# Editing a nanobody against chorismate mutase

The target was a bacterial protein annotated as chorismate mutase, and the binder was a nanobody (VHH). The site was a mostly helical surface with a short loop, mixing hydrophobic and charged side chains.

Target sequence: MNSIKHIQNALDELDAEVQTILANWDIPLNEKDNLMLPILQQKKVLTQTLEDLTYLKNNPPKPNQPCGISKYRND

Starting nanobody: QVQLVESGGGLVQAGGSLRLSCAASGRTDGIGLMGWFRQAPGKEREFVAVVDLLFGITDYAHSVKGRFTISRDNAKNTVYLQMNSLKPEDTAVYYCAVQVRLGSTDDESYWGQGTQVTVSS

Predicted starting complex, target first:
């Protein structure tokens, strides 16, 4: 699923940004917190999206109809 | 103020292990980041490992990832660096450091005096 791979790549990039901030001790800690909070919020959102897409991949929706022709769907 | 006391350095053969310790004392309740740096002769001080206490994140320099592990005790006043599979290029003075939140004032960094690690072939 291309969307899963793109989200994983984005998560990897966000991790690298956090590593850069944590390793640079010219940045004061309060400034580190301000830089990291939005990154960590974005990671949380993307992690949930990744979990949801992985679940759908592993648990696809059931078919609406068997093979054949139908004008209407029944839910 | 925060005081840092380092220990555990020494001479070890390549492939061996050492465990460095750093005990923090004084006004430690604002410590938010604890880490290790090292400086080899003729080289700039370089980052080795860090633990962020607010977010619970650990991180490592690429050159030590998989070989070194940073950890701390539950009291948050002591940080350790477990160094495995040591190589001659790991020879350096290792410095413990912390960053502290000081209410509404600027944050401060505190550094230990360093402990020598020498890895012989």
């Amino acid at each position: 699923m291309n969307s899963i791979k793109h989200i994983q790549n984005a998560l990897d990039e966000l991790d690298a940004e956090v590593q850069t901030i944590l390793a640079n001790w010219d940045i004061p800690l309060n400034e580190k917190d301000n830089l990291m909070l939005p990154i960590l919020q974005q990671k949380k959102v993307l992690t949930q999206t990744l979990e949801d897409l992985t679940y759908l991949k592993n648990n696809p929706p059931k078919p609406n109809q068997p093979c054949g022709i139908s004008k209407y769907r029944n839910d | 103020q925060v005081q840092l006391v380092e220990s555990g350095g020494g001479l070890v053969q390549a492939g061996g292990s050492l465990r460095l310790s750093c005990a923090a004392s004084g006004r430690t309740d604002g410590i938010g980041l604890m880490g290790w740096f090292r400086q080899a002769p003729g080289k700039e001080r370089e980052f080795v490992a860090v633990v962020d206490l607010l977010f619970g994140i650990t991180d490592y320099a690429h050159s030590v990832k998989g070989r070194f592990t940073i950890s701390r005790d539950n009291a948050k006043n002591t940080v350790y660096l477990q160094m495995n599979s040591l190589k001659p290029e790991d020879t350096a003075v290792y410095y413990c450091a912390v960053q502290v939140r000081l209410g509404s004032t600027d944050d401060e960094s505190y550094w230990g005096q360093g402990t020598q690690v020498t890895v012989s072939s």

Numbering is sequential along each chain, with no antibody scheme applied. Initially, CDR2 lay against target Gln19, Leu22, Met36, Leu37 and Leu40, while CDR3 covered the stretch from Trp25 to Asp33. All structures and binding effects are model predictions, and experiments might disagree. Each mutant was compared with its parent, the best design up to that point.

## 1. G32D+D107Y

G32D+D107Y was predicted to be strongly deleterious. In the parent, binder Asp107 hydrogen-bonded to the backbone of target Leu29 and Asn30 and to the Asn30 side chain, while binder Gly32 only grazed Leu29. Aspartate suits the exposed amides at the start of a helix, so losing it may have mattered, but the mutant had no reliable pose to inspect.

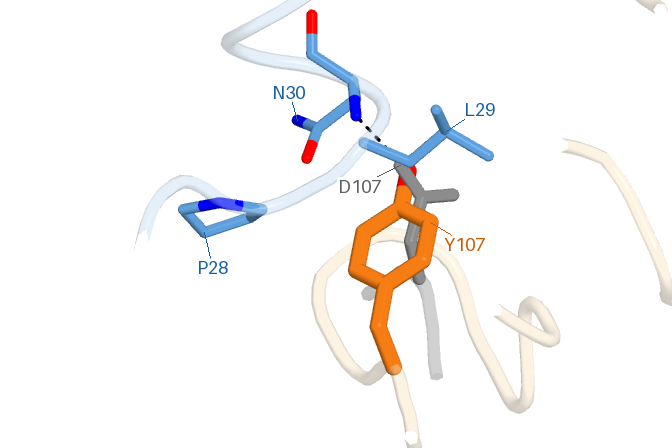
D107Y near target Pro28, Leu29 and Asn30, with the old side chain gray, the new one orange and target residues blue. Throughout, dashed lines are the polar contacts of just the one model drawn; a bond that most other predictions lack is treated as absent in the text.

## 2. L33I+D59N

L33I+D59N was computed to be unfavorable. In CDR1, Ile33 kept leucine's contacts with target Trp25 and Lys32 and added Leu29. In CDR2, Leu54 gained contact with target Asp33, while Asn59 still lay against target Gln19 but lost aspartate's hydrogen bond to it. That loss may have outweighed the extra packing, although either edit could have been responsible.

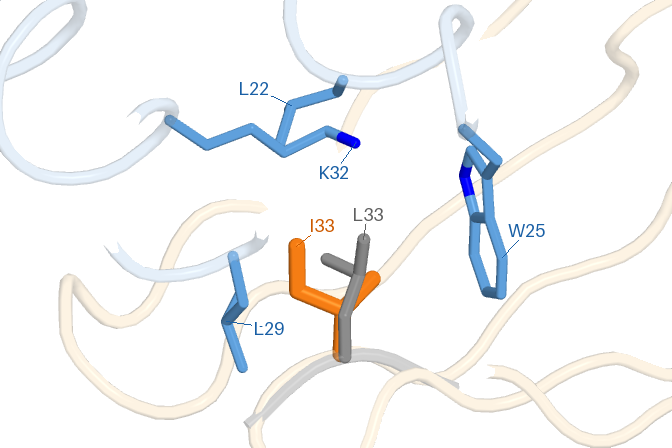
L33I beside target Leu22, Trp25, Leu29 and Lys32.

## 3. Q99Y+D107Y

Q99Y+D107Y was predicted to impair binding. Binder Gln99 had rested against target Trp25 and Leu29, hydrogen-bonding to Lys32 and the Ile27 backbone. The mutant docked differently: its Tyr99 met target Tyr55, Leu56 and the Asn59 backbone, and its Tyr107 met target Asp52 and Tyr55. Two large rings perhaps fitted the original site poorly.

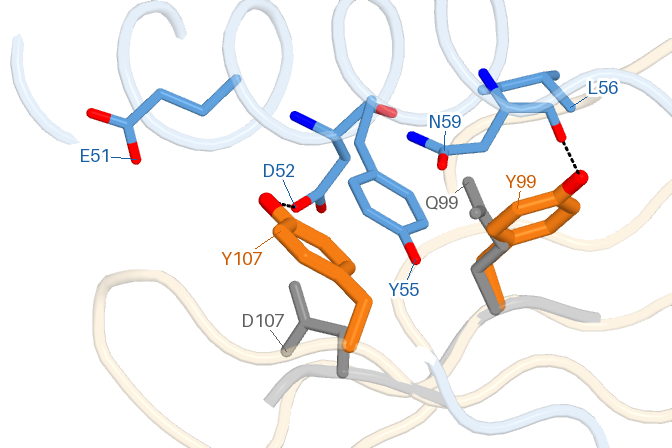
Q99Y+D107Y near target Asp52, Tyr55, Leu56 and Asn59, with the parent laid onto the new pose.

## 4. Q99M+D107S

Q99M+D107S was much less likely to bind, by the model, and could not be placed with confidence. Methionine cannot reproduce the hydrogen bonds of binder Gln99, and serine lacks the reach and charge that Asp107 offered target Leu29 and Asn30. Two polar anchors changed together, so this mutant alone could not separate their effects.

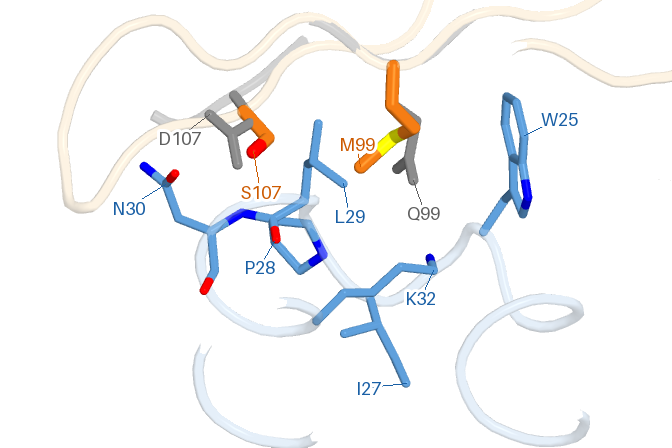
Q99M+D107S laid onto the parent's pose, near target Trp25, Ile27, Leu29, Asn30 and Lys32.

## 5. L33F+S109N

L33F+S109N was predicted to be very harmful. Binder Leu33 had sat against target Trp25 and Lys32, and binder Ser109 had only brushed Trp25. Phenylalanine may have crowded the tryptophan, but without a dependable pose that remained a guess.

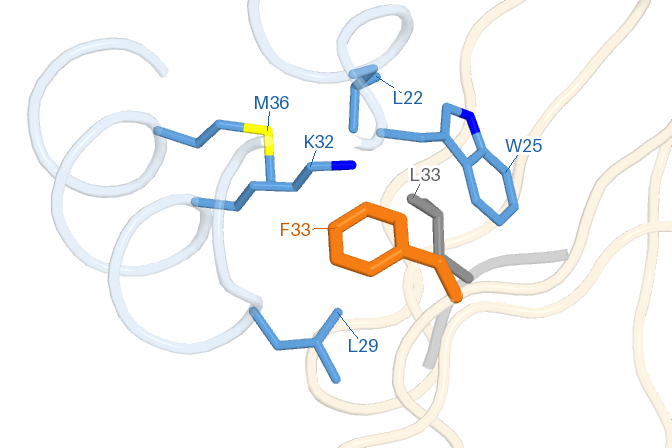
L33F among target Leu22, Trp25, Leu29, Lys32 and Met36.

## 6. G32L+D59W

G32L+D59W was computed to be highly unfavorable, and no convincing complex emerged. Tryptophan may have been too bulky where binder Asp59 had bonded to target Gln19. Alternatively, CDR1 may have needed Gly32, since glycine permits backbone angles that other residues resist.

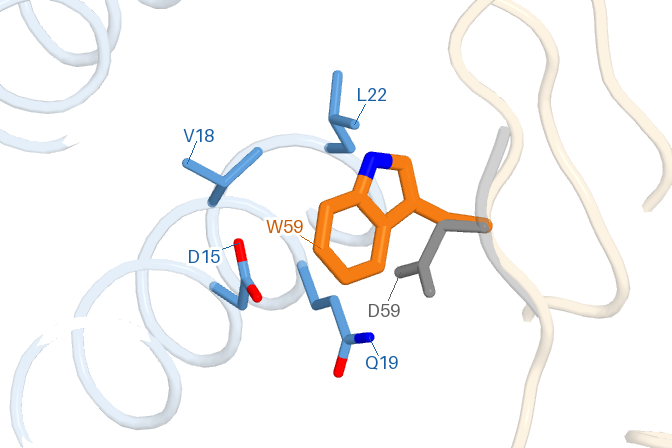
D59W laid onto the parent's pose, beside target Asp15, Val18, Gln19 and Leu22.

## 7. G32K+A97I

G32K+A97I was predicted to impair binding severely. Binder Ala97 had touched target Trp25 with just a methyl group, so branched isoleucine plausibly lacked room. Binder Gly32 was replaced too, however, and the pose was too uncertain to settle the cause.

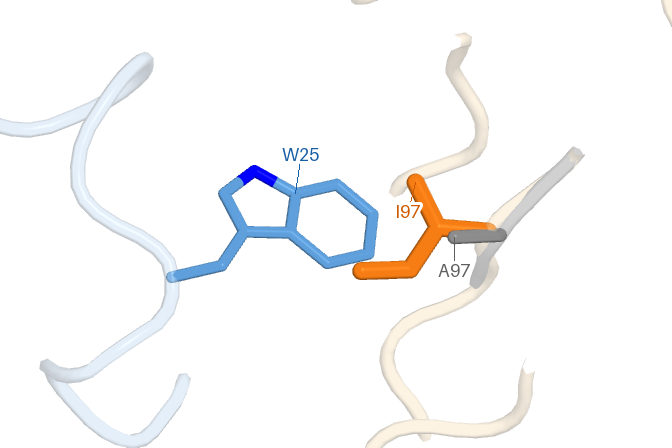
A97I laid onto the parent's pose, next to target Trp25.

## 8. G56R+Q99M

G56R+Q99M was predicted to be neutral, and the starting design remained the parent. Binder position 56 made no consistent target contact before or after. Met99 gave up glutamine's hydrogen bonds but packed against target Trp25, Leu29 and Lys32, apparently an even trade. This cast suspicion on D107S in mutant 4.

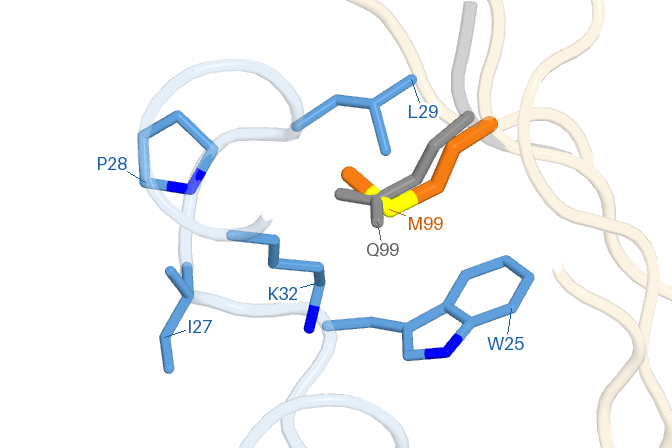
Q99M with target Trp25, Ile27, Pro28, Leu29 and Lys32.

## 9. D52Y+L54K

D52Y+L54K was predicted to improve binding and became the parent. Binder Asp52 had touched target Leu22 but sat near Asp33, another negative charge. Tyr52 kept the Leu22 contact, added target Met36 and hydrogen-bonded to both the side chain and backbone of Asp33. Lys54 formed a salt bridge with that same aspartate, which leucine had hardly reached. Together, the edits probably turned repulsion into attraction. Binder Asp59 also shifted its hydrogen bond to the backbone of target Gln19.

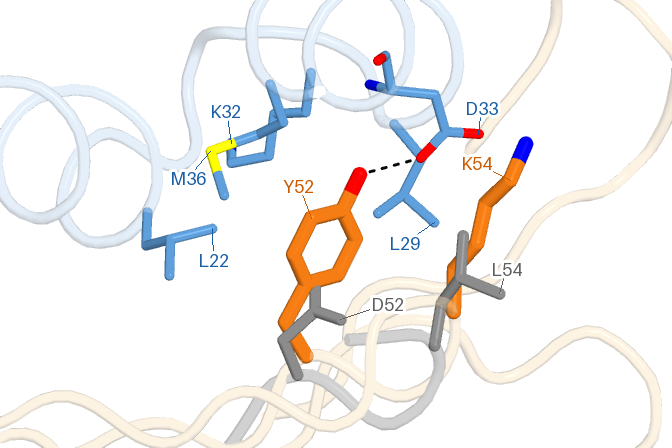
D52Y+L54K with target Leu22, Leu29, Lys32, Asp33 and Met36.

## 10. D59H+D107W

With D59H+D107W, the nanobody was less likely to bind, by the model. Its His59 touched target Asp15, Val18 and Gln19 and bonded to the Asp15 backbone. Trp107 covered target Asp26 through Leu29, where aspartate had touched only Pro28 and Leu29 in this parent. However, binder Tyr60 lost a backbone hydrogen bond to Gln19, and binder Gln99 switched its backbone partner from Ile27 to Trp25. The broader contact may not have repaid those disturbances.

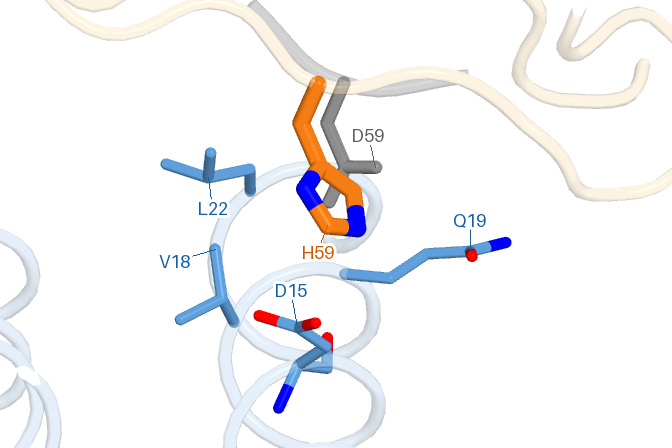
D59H beside target Asp15, Val18, Gln19 and Leu22.

## 11. Q99P+S109L

Q99P+S109L was predicted to be highly deleterious and gave no trustworthy pose. Proline cannot supply glutamine's hydrogen bonds to target Ile27 and Lys32, and it may have distorted CDR3. Leucine also added bulk at binder position 109, on the edge of target Trp25.

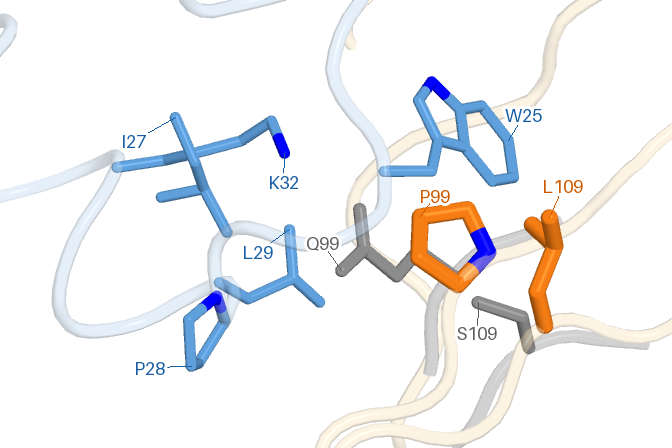
Q99P+S109L laid onto the parent's pose, near target Trp25, Ile27, Leu29 and Lys32.

## 12. L33A+D59Y

L33A+D59Y was computed to be favorable, and both edits were carried forward. Binder Asp59 had contacted only target Gln19. Tyr59 lay along Asp15, Val18, Gln19 and Leu22 and hydrogen-bonded to Asp15 and Lys43, a natural role for a ring with a polar tip.

Binder Ala33 kept target Trp25 but released Leu29 and Lys32. Binder Tyr52 picked up both, moving its backbone hydrogen bond from target Asp33 to Leu29. Alanine may have made room for that ring, though neither edit was tested alone.

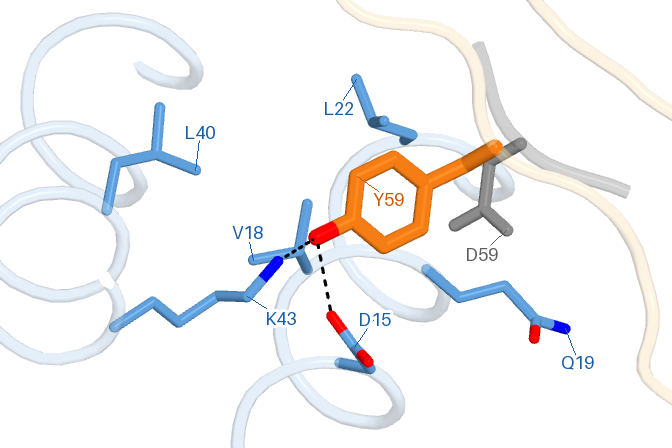
D59Y with target Asp15, Val18, Gln19, Leu22 and Lys43.

## 13. A97L+Q99L

A97L+Q99L was predicted to be very harmful. Binder Leu97 still touched target Trp25, but Leu99 kept only Leu29, losing Trp25 and both hydrogen bonds. Binder Ala33, Phe47 and Val50 also lost their contacts with target Trp25, Ala23 and Leu22, respectively. Such scattered losses suggested that bulk at position 97 had wedged the surfaces apart.

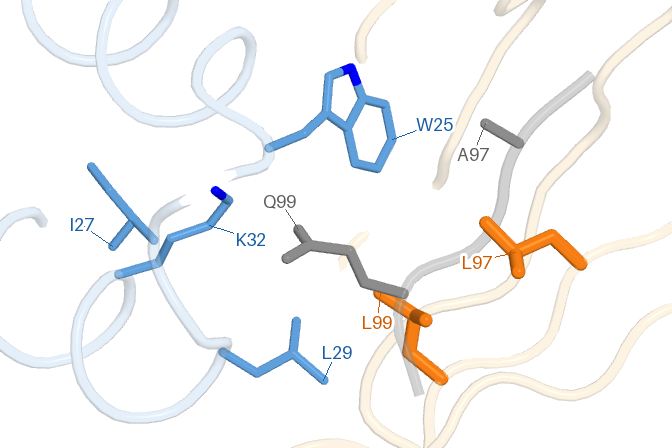
A97L+Q99L near target Trp25, Ile27, Leu29 and Lys32.

## 14. A97G+Q99M

A97G+Q99M was predicted to be beneficial and became the parent. Binder Gly97 and Ala33 now scarcely reached target Trp25, while framework Trp111 gained contact with it. Met99 again exchanged hydrogen bonds for packing against target Trp25, Leu29 and Lys32. Since Q99M had looked neutral in mutant 8, glycine may have helped by letting the two tryptophans meet, although that comparison involved a different parent and partner edit.

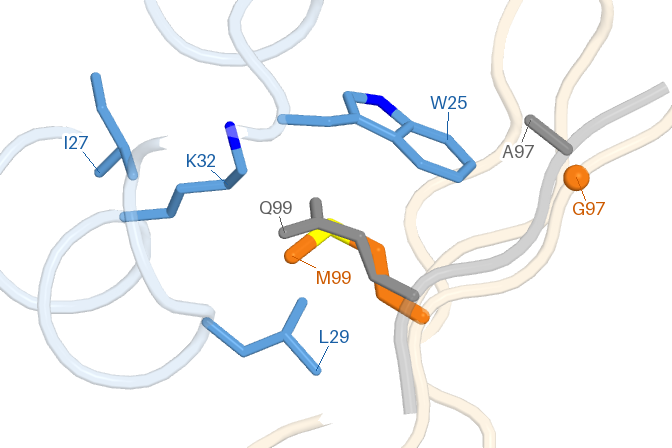
A97G+Q99M near target Trp25, Ile27, Leu29 and Lys32.

## 15. G32P+I57L

G32P+I57L was computed to be strongly unfavorable. Binder Pro32 packed against target Leu29, Leu57 added target Leu22 to the existing Leu40 contact, and Ala33 regained Trp25. The only loss, between binder Phe55 and target Leu37, hardly explained so large an effect. Proline may have strained CDR1.

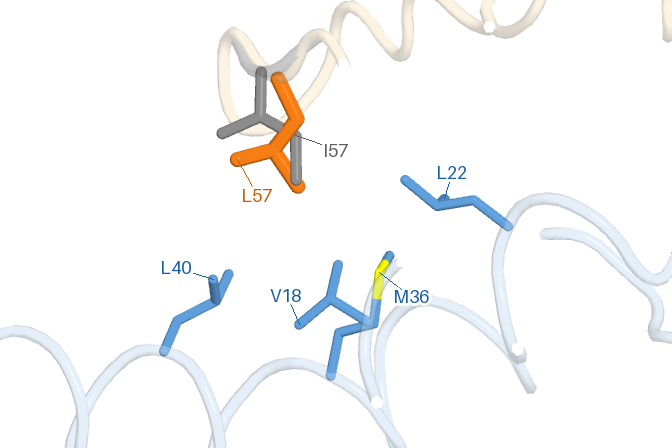
I57L among target Val18, Leu22, Met36 and Leu40.

## 16. G32F+Y59M

G32F+Y59M left the nanobody far less likely to bind, by the model, with no credible pose. Methionine lacks the ring and hydroxyl with which binder Tyr59 had covered the helix and bonded to target Asp15 and Lys43. Replacing binder Gly32 with a large aromatic could also have contributed.

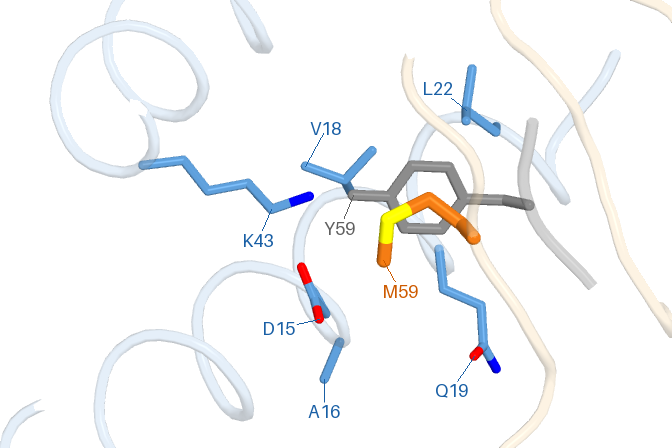
Y59M beside target Asp15, Val18, Gln19, Leu22 and Lys43.

## 17. A33G+I57R

A33G+I57R was predicted to impair binding greatly. Binder position 33 stayed on the fringe of target Trp25 and Leu29. Arg57 lost isoleucine's contact with target Leu40 and brought a positive charge near Lys43. Binder Tyr59 also lost its hold on target Asp15, as did Phe55 on target Asp33. Charge repulsion was a plausible cause, though glycine may also have loosened CDR1.

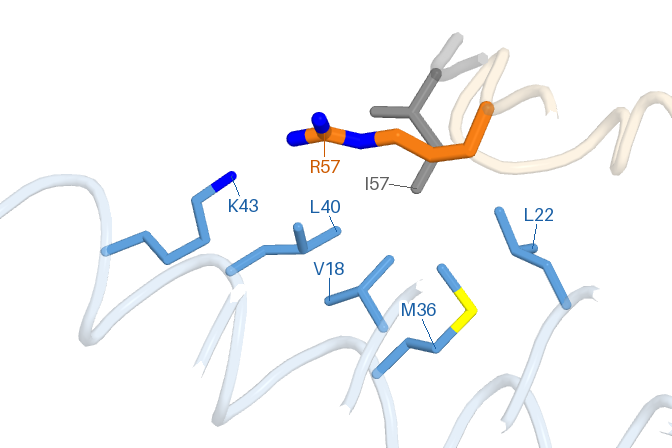
I57R near target Val18, Leu22, Met36, Leu40 and Lys43.

## The final design and what the target wants

Mutant 14 was the best design, carrying L33A+D52Y+L54K+D59Y+A97G+Q99M. By the model, it was far more likely to bind than the starting nanobody, and its interface was predicted with confidence.

Final sequence: QVQLVESGGGLVQAGGSLRLSCAASGRTDGIGAMGWFRQAPGKEREFVAVVYLKFGITYYAHSVKGRFTISRDNAKNTVYLQMNSLKPEDTAVYYCGVMVRLGSTDDESYWGQGTQVTVSS

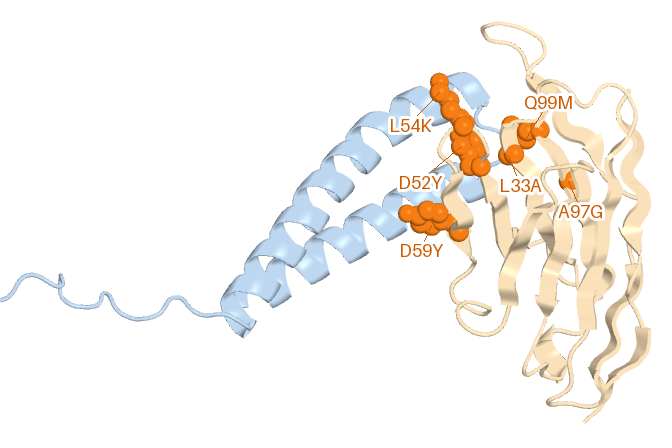
The final complex, with the target pale blue, the binder pale orange and side chains that differ from the start as orange spheres.

Along the helices, the predictions favored tyrosines at binder positions 52 and 59, each combining packing with hydrogen bonds. They also favored positive partners for target Asp33, supplied by Lys54 and the unedited Arg101. Hydrophobic binder residues Val50, Phe55 and Ile57 covered target Leu22, Met36, Leu37 and Leu40.

Around target Trp25, the favored arrangement had small residues at binder positions 33 and 97, with framework Phe37 and Trp111 against the ring. Methionine or glutamine suited position 99, and Asp107 suited the backbone of target Leu29.

The predictions argued against like charges near target Asp33 or Lys43, bulk at binder position 97, and replacing binder Gly32 or Asp107. Because every edit came in a pair, these preferences remain inferences about individual positions.